How can a binder cover an oily patch of protein surface while also satisfying the charged side chains around it? The site here, on a DUF2200 family protein from Bacillota, is mostly helical and mixes aliphatic and aromatic residues with arginines, lysine and aspartates. The binder is a nanobody of 122 residues.

Target sequence: MTSNERVYNYTFSSIYKNYVNKVERKDKPVEQLDALLKWLTELNDNELAEYKQNNATLREFFEAAPMNPRRKEIKGVVCGVRVEDIEDPLMQEIRYMDKIVDELARGKNFENIFR

Starting nanobody: QVQLQESGGGSVQAGGSLKLSCAASGRSLSFGYMGWFRQAPGQDREFVATINSGGDTDYADSVKGRFTISRDNAKNTGYLQMNSLKPEDTAVYYCAALSEDSTIPFESYYYWGQGTQVTVSS

Co-folded model of the target and the binder:
């Protein structure tokens, strides 16, 4: 069936818009979303702002970002997938991001989302 | 639970047009993505088009310029306008949707409809 390549070719900016919609629907501030993304990627405000508006793919985004080594402590299930068990390194990076955004949206204590 | 119902399939001659509809039942929920896939006999299911809640679209190269995906969030309904149809477009067309709990459009997260047959005769 369809390879992971289609996922890797979505732009970060389009996924970010989806994340904003998700957290705002749950009455979570976008500032908290941005704080988690900066923690995860180790991007500064200016770098993140550029990716919100440019055409970088998810592959390009995760290949460029420094990435916090503490992200490897992110464990658990998002949408039926246990993130620590993912074998493909790029897919695992994407799922780490998806997991912490899901935790914010579900109302996990904000300080406990950081690892 | 999300339930998806396709309609608008049928037979058409090459060069013709069809518009598919996909209605999602239940209380209004924001879907992160709605999409269309198709499966011809003896082939794997293939991606056709997606649209996110913000209206951003993506298309398979084989349909780009001929097909248009759209959605009406108030009605929980997606649409696929198919123009300039070719015999190669003959397939069962499946509607798919992601709940807003899944914001990345992994195909394994989709809820799937039952499919509607599209047949394009030469």
């Amino acid at each position: 069936m369809t390879s992971n390549e289609r996922v890797y070719n979505y732009t970060f900016s389009s996924i970010y818009k989806n994340y904003v919609n998700k957290v705002e629907r749950k009455d979570k501030p976008v500032e908290q979303l941005d704080a988690l993304l900066k923690w995860l990627t180790e991007l500064n405000d200016n770098e993140l702002a550029e990716y919100k508006q440019n055409n970088a793919t998810l592959r390009e985004f995760f290949e460029a970002a420094p990435m916090n080594p503490r992200r490897k402590e992110i464990k658990g299930v998002v949408c039926g997938v246990r993130v620590e068990d993912i074998e493909d390194p790029l897919m695992q990076e994407i799922r780490y991001m998806d997991k912490i955004v899901d935790e914010l949206a579900r109302g996990k204590n904000f300080e406990n989302i950081f690892r | 639970q999300v339930q998806l119902q396709e309609s608008g399939g049928g037979s058409v001659q090459a060069g013709g047009s069809l518009k598919l509809s996909c209605a999602a039942s239940g209380r209004s929920l924001s879907f992160g993505y709605m999409g269309w896939f198709r499966q011809a006999p003896g082939q794997d299911r293939e991606f056709v088009a997606t649209i996110n809640s913000g209206g951003d679209t993506d298309y398979a190269d084989s349909v780009k310029g001929r097909f248009t995906i759209s959605r009406d969030n108030a009605k929980n309904t997606g649409y696929l306008q198919m123009n300039s149809l070719k015999p190669e477009d003959t397939a069962v067309y499946y509607c798919a949707a992601l709940s807003e709990d899944s914001t990345i459009p992994f195909e394994s997260y989709y809820y799937w409809g039952q499919g509607t047959q599209v047949t394009v005769s030469s």

Both chains are numbered sequentially, without an antibody numbering scheme. All structures and outcomes come from comparing computed predictions, and none is measured. Each candidate is built on and compared with the baseline, the best design so far, and substitutions are always in the binder.

What does Asp101Pro/Ser102Pro/Tyr109Glu, in CDR3, do to the interaction? Asp101 makes a backbone hydrogen bond with target Lys22 and a salt bridge with target Arg106, while Ser102 grazes target Cys79. Tyr109 rests on target Cys79, Val81 and Arg95, hydrogen-bonding to the last.

It loosens the predicted interaction, and no reliable pose emerges. Two consecutive prolines may distort the loop, though their effect cannot be separated from the glutamate's.

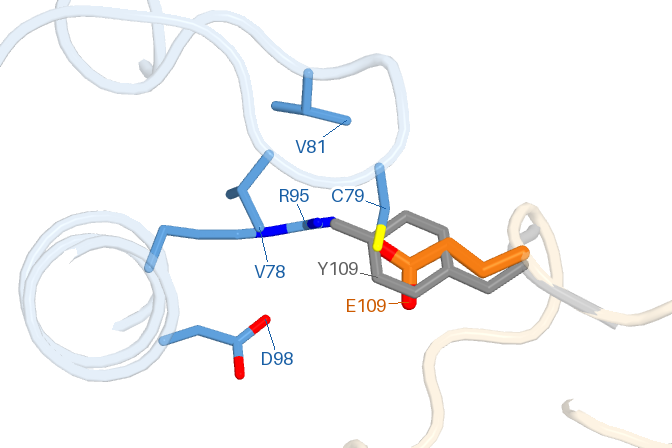
Tyr109Glu, laid onto the baseline pose near target Cys79, Val81 and Arg95, with the old side chain gray, the new one orange and target residues blue. These views use one predicted model apiece and draw its polar contacts as dashes; some don't hold up in repeat predictions, and the text doesn't count them.

How does Asp101Arg/Phe106Met change binding? Asp101 pairs with target Arg106 but lies near the like-charged target Asp102, and Phe106 in CDR3 nestles against target Val7, Met91 and Arg95.

It erodes predicted binding and leaves the nanobody's placement uncertain. Plausibly the charge reversal forfeits a salt bridge, while methionine covers the nonpolar surface less well than a ring.

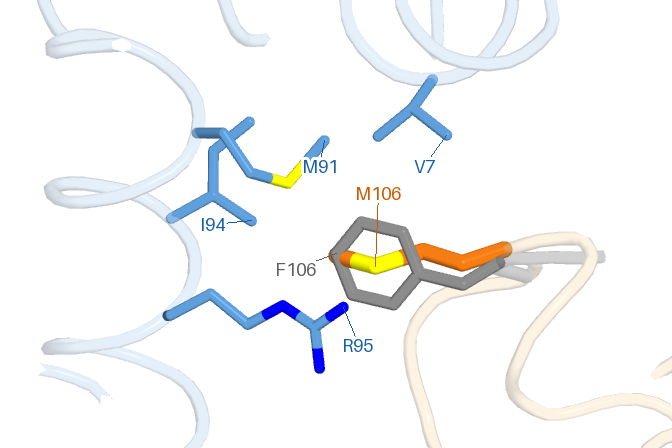
Phe106Met beside target Val7, Met91, Ile94 and Arg95.

Does Tyr109Asp make a better or a worse binder? The tyrosine lies across target Cys79, Val81 and Arg95.

A better binder is predicted, and Asp109 enters the baseline. It trades the ring's packing and hydrogen bond for a salt bridge with target Arg95, suggesting that charge pairing is worth more here than bulk.

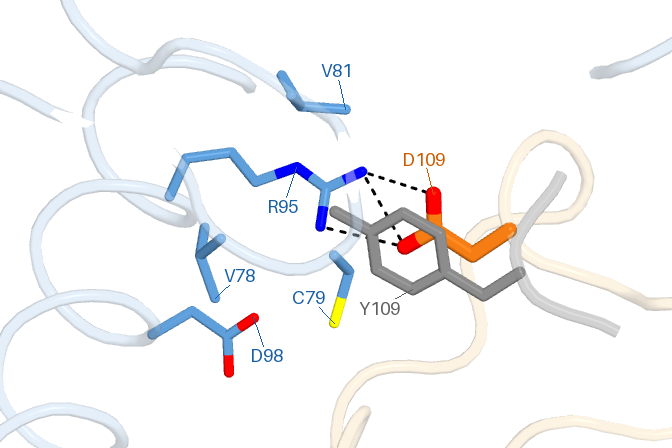
Tyr109Asp with target Cys79, Val81 and Arg95.

What happens to the interaction with Glu100Tyr/Thr103Lys/Phe106Trp? In CDR3, Glu100 forms a salt bridge with target Arg25, and Thr103 sits against target Asn18, Tyr19 and Lys22 while hydrogen-bonding to target Asp98. Phe106 contacts target Val7, Met91, Ile94 and Arg95.

The modelled interaction loosens sharply, with no dependable pose. Removing an ion pair while enlarging two packed side chains may be more than the site can accommodate.

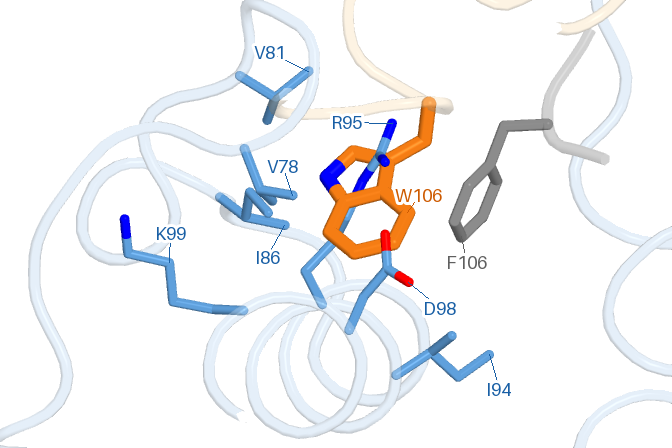
Phe106Trp, laid onto the baseline pose near target Ile94, Arg95 and Asp98.

How does Phe106Tyr affect binding? It adds a hydroxyl to the ring lying against target Val7, Met91, Ile94 and Arg95.

It leaves predicted binding about as it is, and the baseline keeps phenylalanine. Tyrosine retains those neighbors and hydrogen-bonds to target Asp98, while binder Ile104 loses contact with target Ile94. The new bond may only repay the cost of taking the hydroxyl out of water.

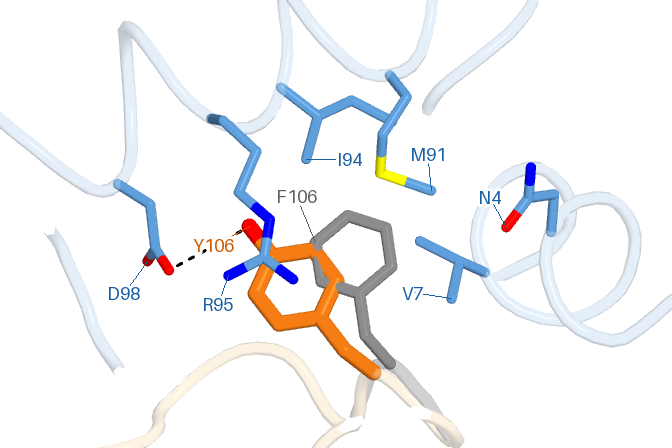
Phe106Tyr among target Val7, Met91, Ile94, Arg95 and Asp98.

Is the binder better or worse with Tyr110Trp? This CDR3 tyrosine has no lasting contact with the target.

It is predicted to be worse. Tryptophan makes no lasting contact either, so the contacts do not explain the loss.

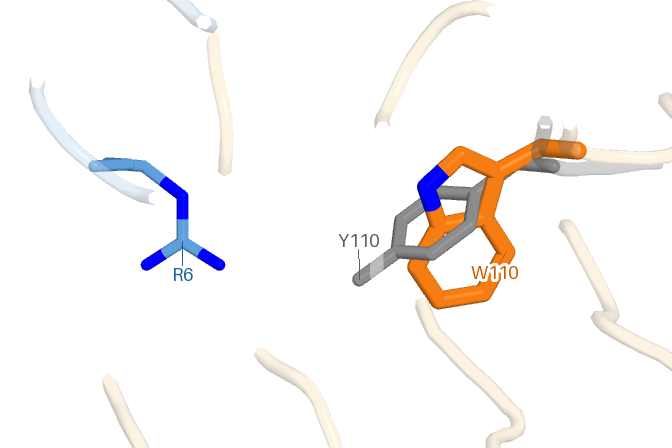
Tyr110Trp, shown with target Arg6.

What does Asp101Ile/Ile104Phe do to the interaction? Asp101 has its backbone hydrogen bond with target Lys22, and Ile104, in the middle of CDR3, tucks against target Ile15, Ile94 and Asp98.

It loosens the computed interaction, and the pose becomes uncertain. The ring may be too large for the space isoleucine fills, although losing the aspartate could also matter.

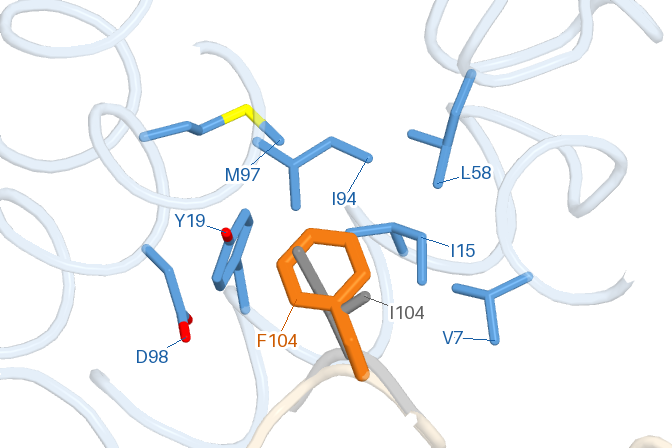
Ile104Phe amid target Ile15, Tyr19, Leu58, Ile94 and Asp98.

How does binding respond to Glu100Asp/Asp101Phe/Ser108His? Glu100 pairs with target Arg25, Asp101 bonds to target Lys22, and Ser108, also in CDR3, brushes target Arg95.

Predicted binding erodes, without a trustworthy pose to inspect. A shorter acid might reach the arginine less easily, and phenylalanine may be ill suited to such charged surroundings.

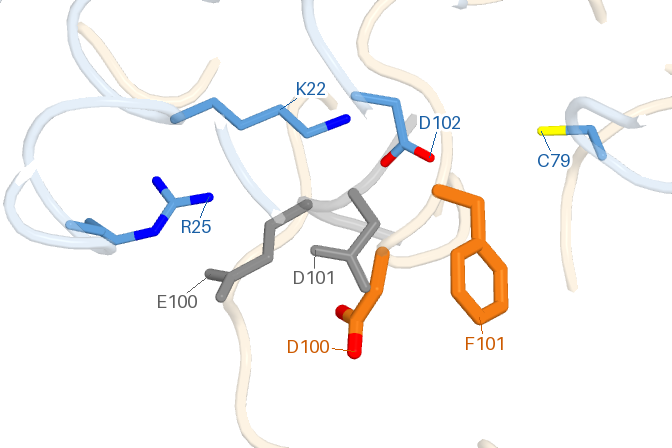
Glu100Asp and Asp101Phe near target Lys22, Arg25, Cys79 and Asp102.

Does Ile104Trp alone give a better or a worse binder? The isoleucine fits between target Ile15, Ile94 and Asp98.

The prediction is a much worse binder that cannot be placed reliably. This single substitution points to a size limit, with the indole probably too big to fit against the target helices.

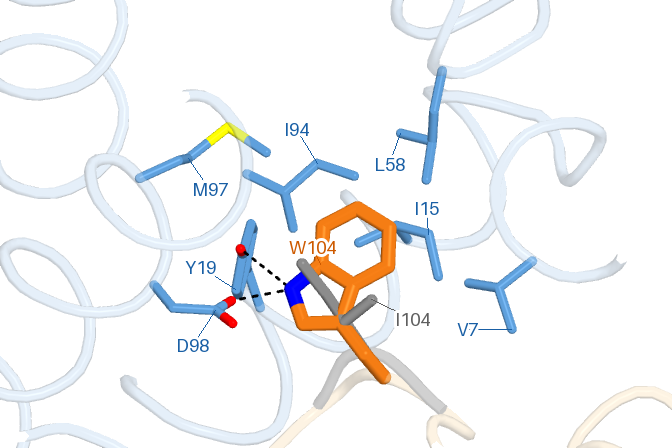
Ile104Trp with target Ile15, Leu58, Ile94, Met97 and Asp98.

What does Asp109Thr do to the interaction? The aspartate holds a salt bridge with target Arg95.

It loosens the predicted interaction. Threonine only skims target Cys79 and Arg95, and binder Glu107 loses its salt bridge with target Arg6, though binder Asp56 gains one with target Lys17. Aspartate now outperforms both a large and a small neutral residue, so its charge is the likely advantage.

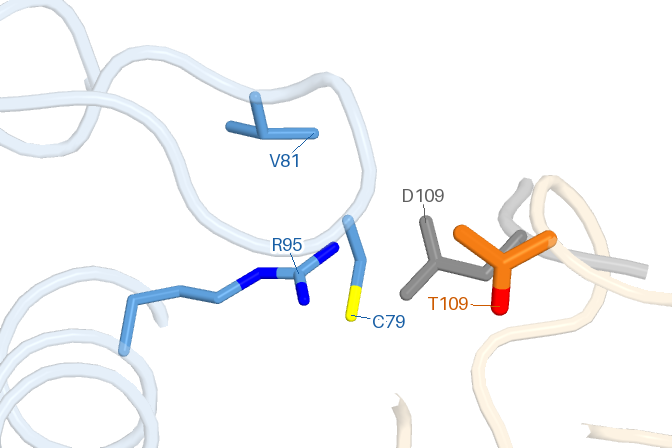
Asp109Thr beside target Cys79, Val81 and Arg95.

How does Phe106Asp/Asp109Trp alter binding? Phe106 covers target Val7, Met91, Ile94 and Arg95, and Asp109 pairs with that same arginine.

It severely erodes predicted binding, leaving no credible pose. The likely cost is twofold: a charge lands on an oily patch, and a useful salt bridge disappears.

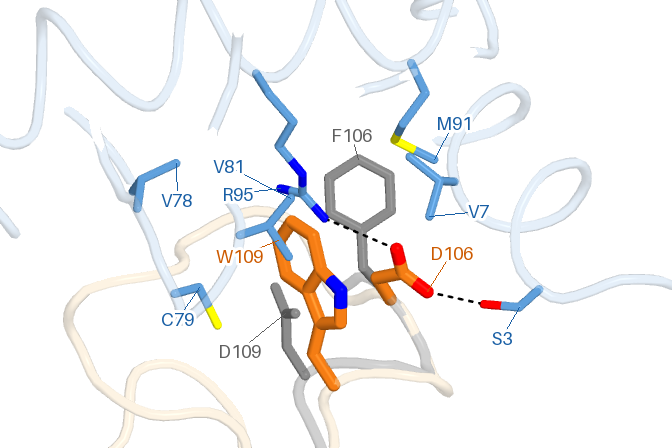
Phe106Asp and Asp109Trp with target Val7, Cys79, Met91 and Arg95.

Is Ile104Trp/Ser108Asp a better or a worse binder than the baseline? Ile104 meets target Ile15, Ile94 and Asp98, while Ser108 just reaches target Arg95.

It is computed to be far worse, and its placement is unresolved. Whatever an acid near the arginine might offer, it does not appear to offset tryptophan at binder position 104.

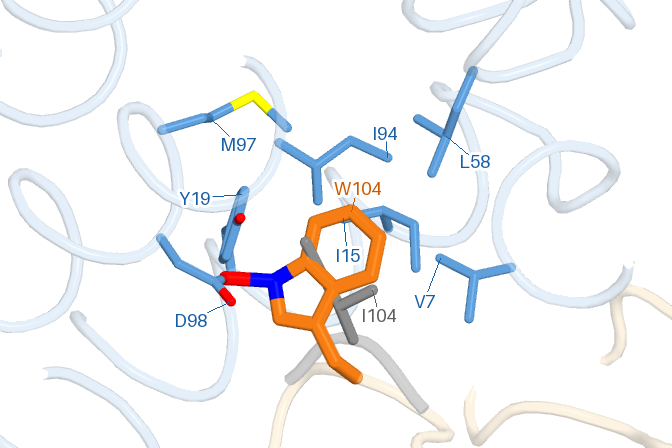
Ile104Trp surrounded by target Val7, Ile15, Tyr19, Ile94 and Asp98.

What becomes of the interaction with Ser102Val/Thr103Glu/Glu107Gln? Ser102 grazes target Cys79, and Thr103 contacts target Asn18, Tyr19, Lys22 and Asp98. Farther along CDR3, Glu107 touches target Thr2 and pairs with target Arg6.

Nothing notable; the predicted interaction holds, and the baseline stays. Val102 settles on target Cys79, Gln107 on target Ser3, and Phe106 extends to target Asn4 and Tyr8. Glu103 gains a salt bridge with target Arg25 as binder Glu100 loses its own. The added packing may balance the loss of threonine's hydrogen bonds and the pairing with target Arg6.

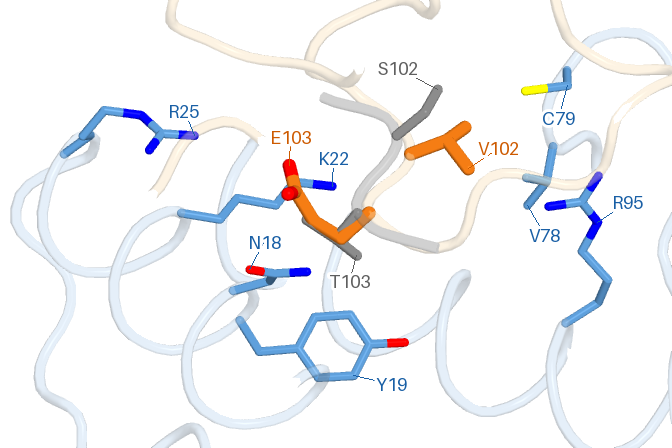
Ser102Val and Thr103Glu near target Asn18, Tyr19, Lys22, Arg25 and Cys79.

How does Ser28Asp/Glu107Pro change binding? Ser28 in CDR1 has no persistent target contact, whereas Glu107 engages target Thr2 and Arg6.

It boosts predicted binding, and both substitutions carry forward. Pro107 rests on target Ser3, while Asp28 finds no steady partner. Binder Asp58 now packs against and hydrogen-bonds to target Tyr10, and Phe106 reaches target Asn4. Proline may stiffen the loop in a useful shape, but longer-range attraction from the new acid could also contribute.

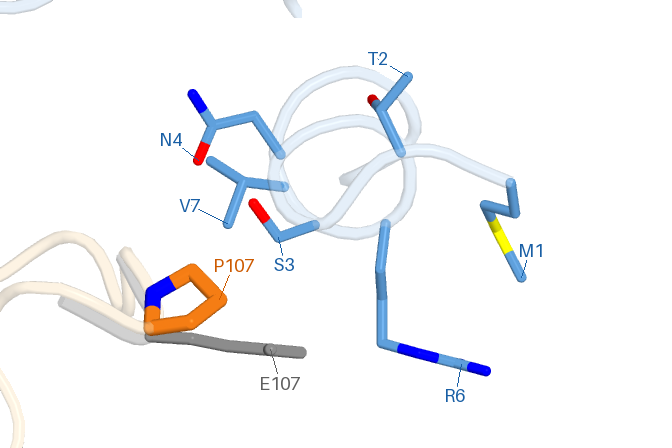
Glu107Pro alongside target Thr2, Ser3, Asn4 and Arg6.

Does Phe31Asn/Gly32Ala/Ser102Ala yield a better or a worse binder? In CDR1, Phe31 leans on target Arg25 and Gly32 has no steady contact, while Ser102 lightly touches target Cys79.

A better binder is expected, and this candidate becomes the baseline. The new residues keep much the same contacts. Binder Asn52 loses its hydrogen bond to target Asn18, and binder Thr103 and Ile104 lose packing with target Lys22 and Ile94, respectively. The contacts leave the gain unexplained.

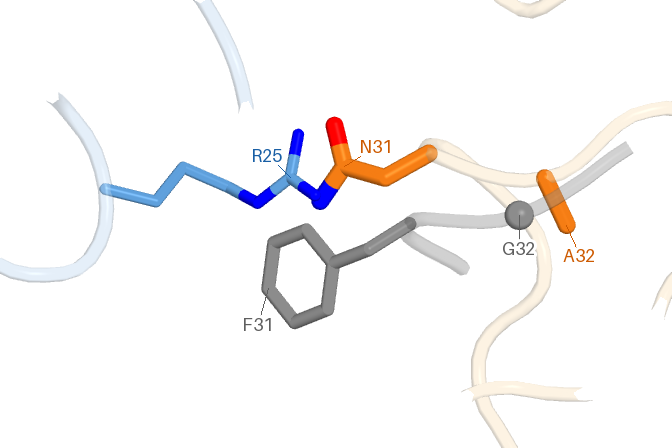
Phe31Asn and Gly32Ala with target Arg25.

What does Thr50Pro/Tyr59Val, in CDR2, do to the interaction? Thr50 skims target Tyr10, and Tyr59 makes a backbone hydrogen bond with target Arg6.

It loosens the modelled interaction. Neither new residue keeps a steady target contact. Binder Asp58 loses its polar links to target Arg6 and Tyr10, and Asn31 leaves target Arg25, although Ile104 regains target Ile94. The substitutions may disturb the strands that position CDR2.

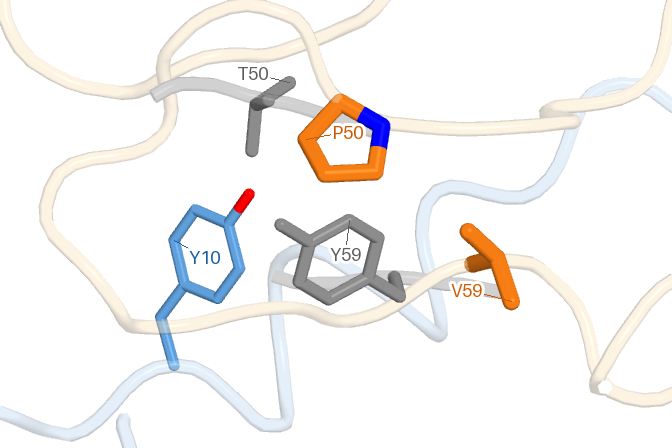
Thr50Pro and Tyr59Val with target Tyr10.

How does Asn31Asp/Ile104Val affect binding? Asn31 lies against target Arg25, and Ile104 against target Ile15.

It boosts predicted binding, and both substitutions are kept. Asp31 adds a salt bridge to target Arg25, as does binder Asp28. Val104 contacts target Ile15, Leu58, Ile94 and Asp98, with a backbone hydrogen bond to the last. Binder Thr50 bonds to target Tyr10 and Asn52 meets target Asn18, while Pro107 loses a contact with target Thr2. The smaller side chain may seat CDR3 more deeply as the acid secures CDR1, but neither effect is isolated.

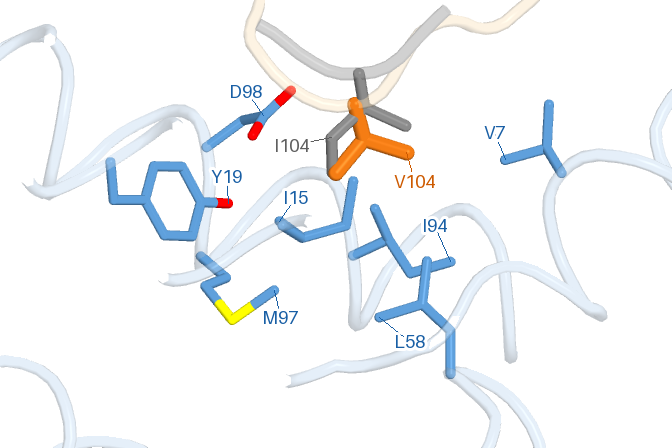
Ile104Val among target Ile15, Leu58, Ile94 and Asp98.

This candidate is the best overall, with a confidently modelled interface and far better predicted binding than the start. It carries Ser28Asp/Phe31Asp/Gly32Ala/Ser102Ala/Ile104Val/Glu107Pro/Tyr109Asp.

Final nanobody: QVQLQESGGGSVQAGGSLKLSCAASGRDLSDAYMGWFRQAPGQDREFVATINSGGDTDYADSVKGRFTISRDNAKNTGYLQMNSLKPEDTAVYYCAALSEDATVPFPSDYYWGQGTQVTVSS

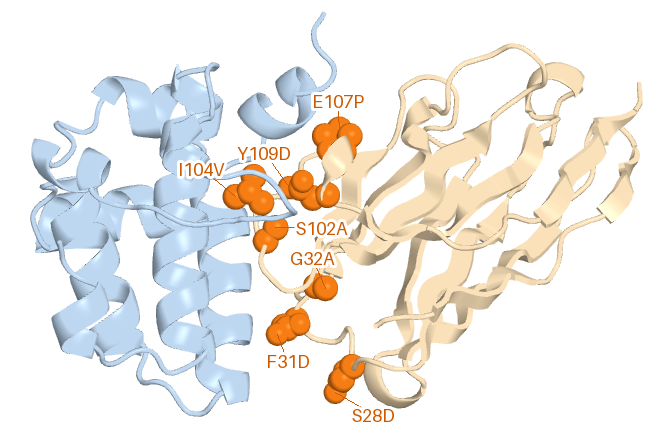
The final complex, with the target pale blue, the binder pale orange and side chains that differ from the start as orange spheres.

The predictions favor a closely fitted nonpolar CDR3 center with acids around it. Binder position 104 suits a compact branched side chain facing target Ile15, Leu58 and Ile94, and position 106 suits phenylalanine or tyrosine over target Val7 and Met91. Beside them, binder Thr103 rests on target Asn18 and Tyr19, and binder Pro105 and Pro107 on target Tyr10 and Ser3. Among the acids, binder Asp109 opposite target Arg95 has the clearest support. Binder Asp28 and Asp31 pair with target Arg25, and binder Asp58 engages target Arg6 and Tyr10.

The predictions disfavor tryptophan at binder positions 104 and 110, and giving up the aspartate at 109. With less certainty, because the substitutions come in groups, they also argue against a charge at 106, a phenyl ring at 104, replacing Asp101, and proline at 50 or at both 101 and 102.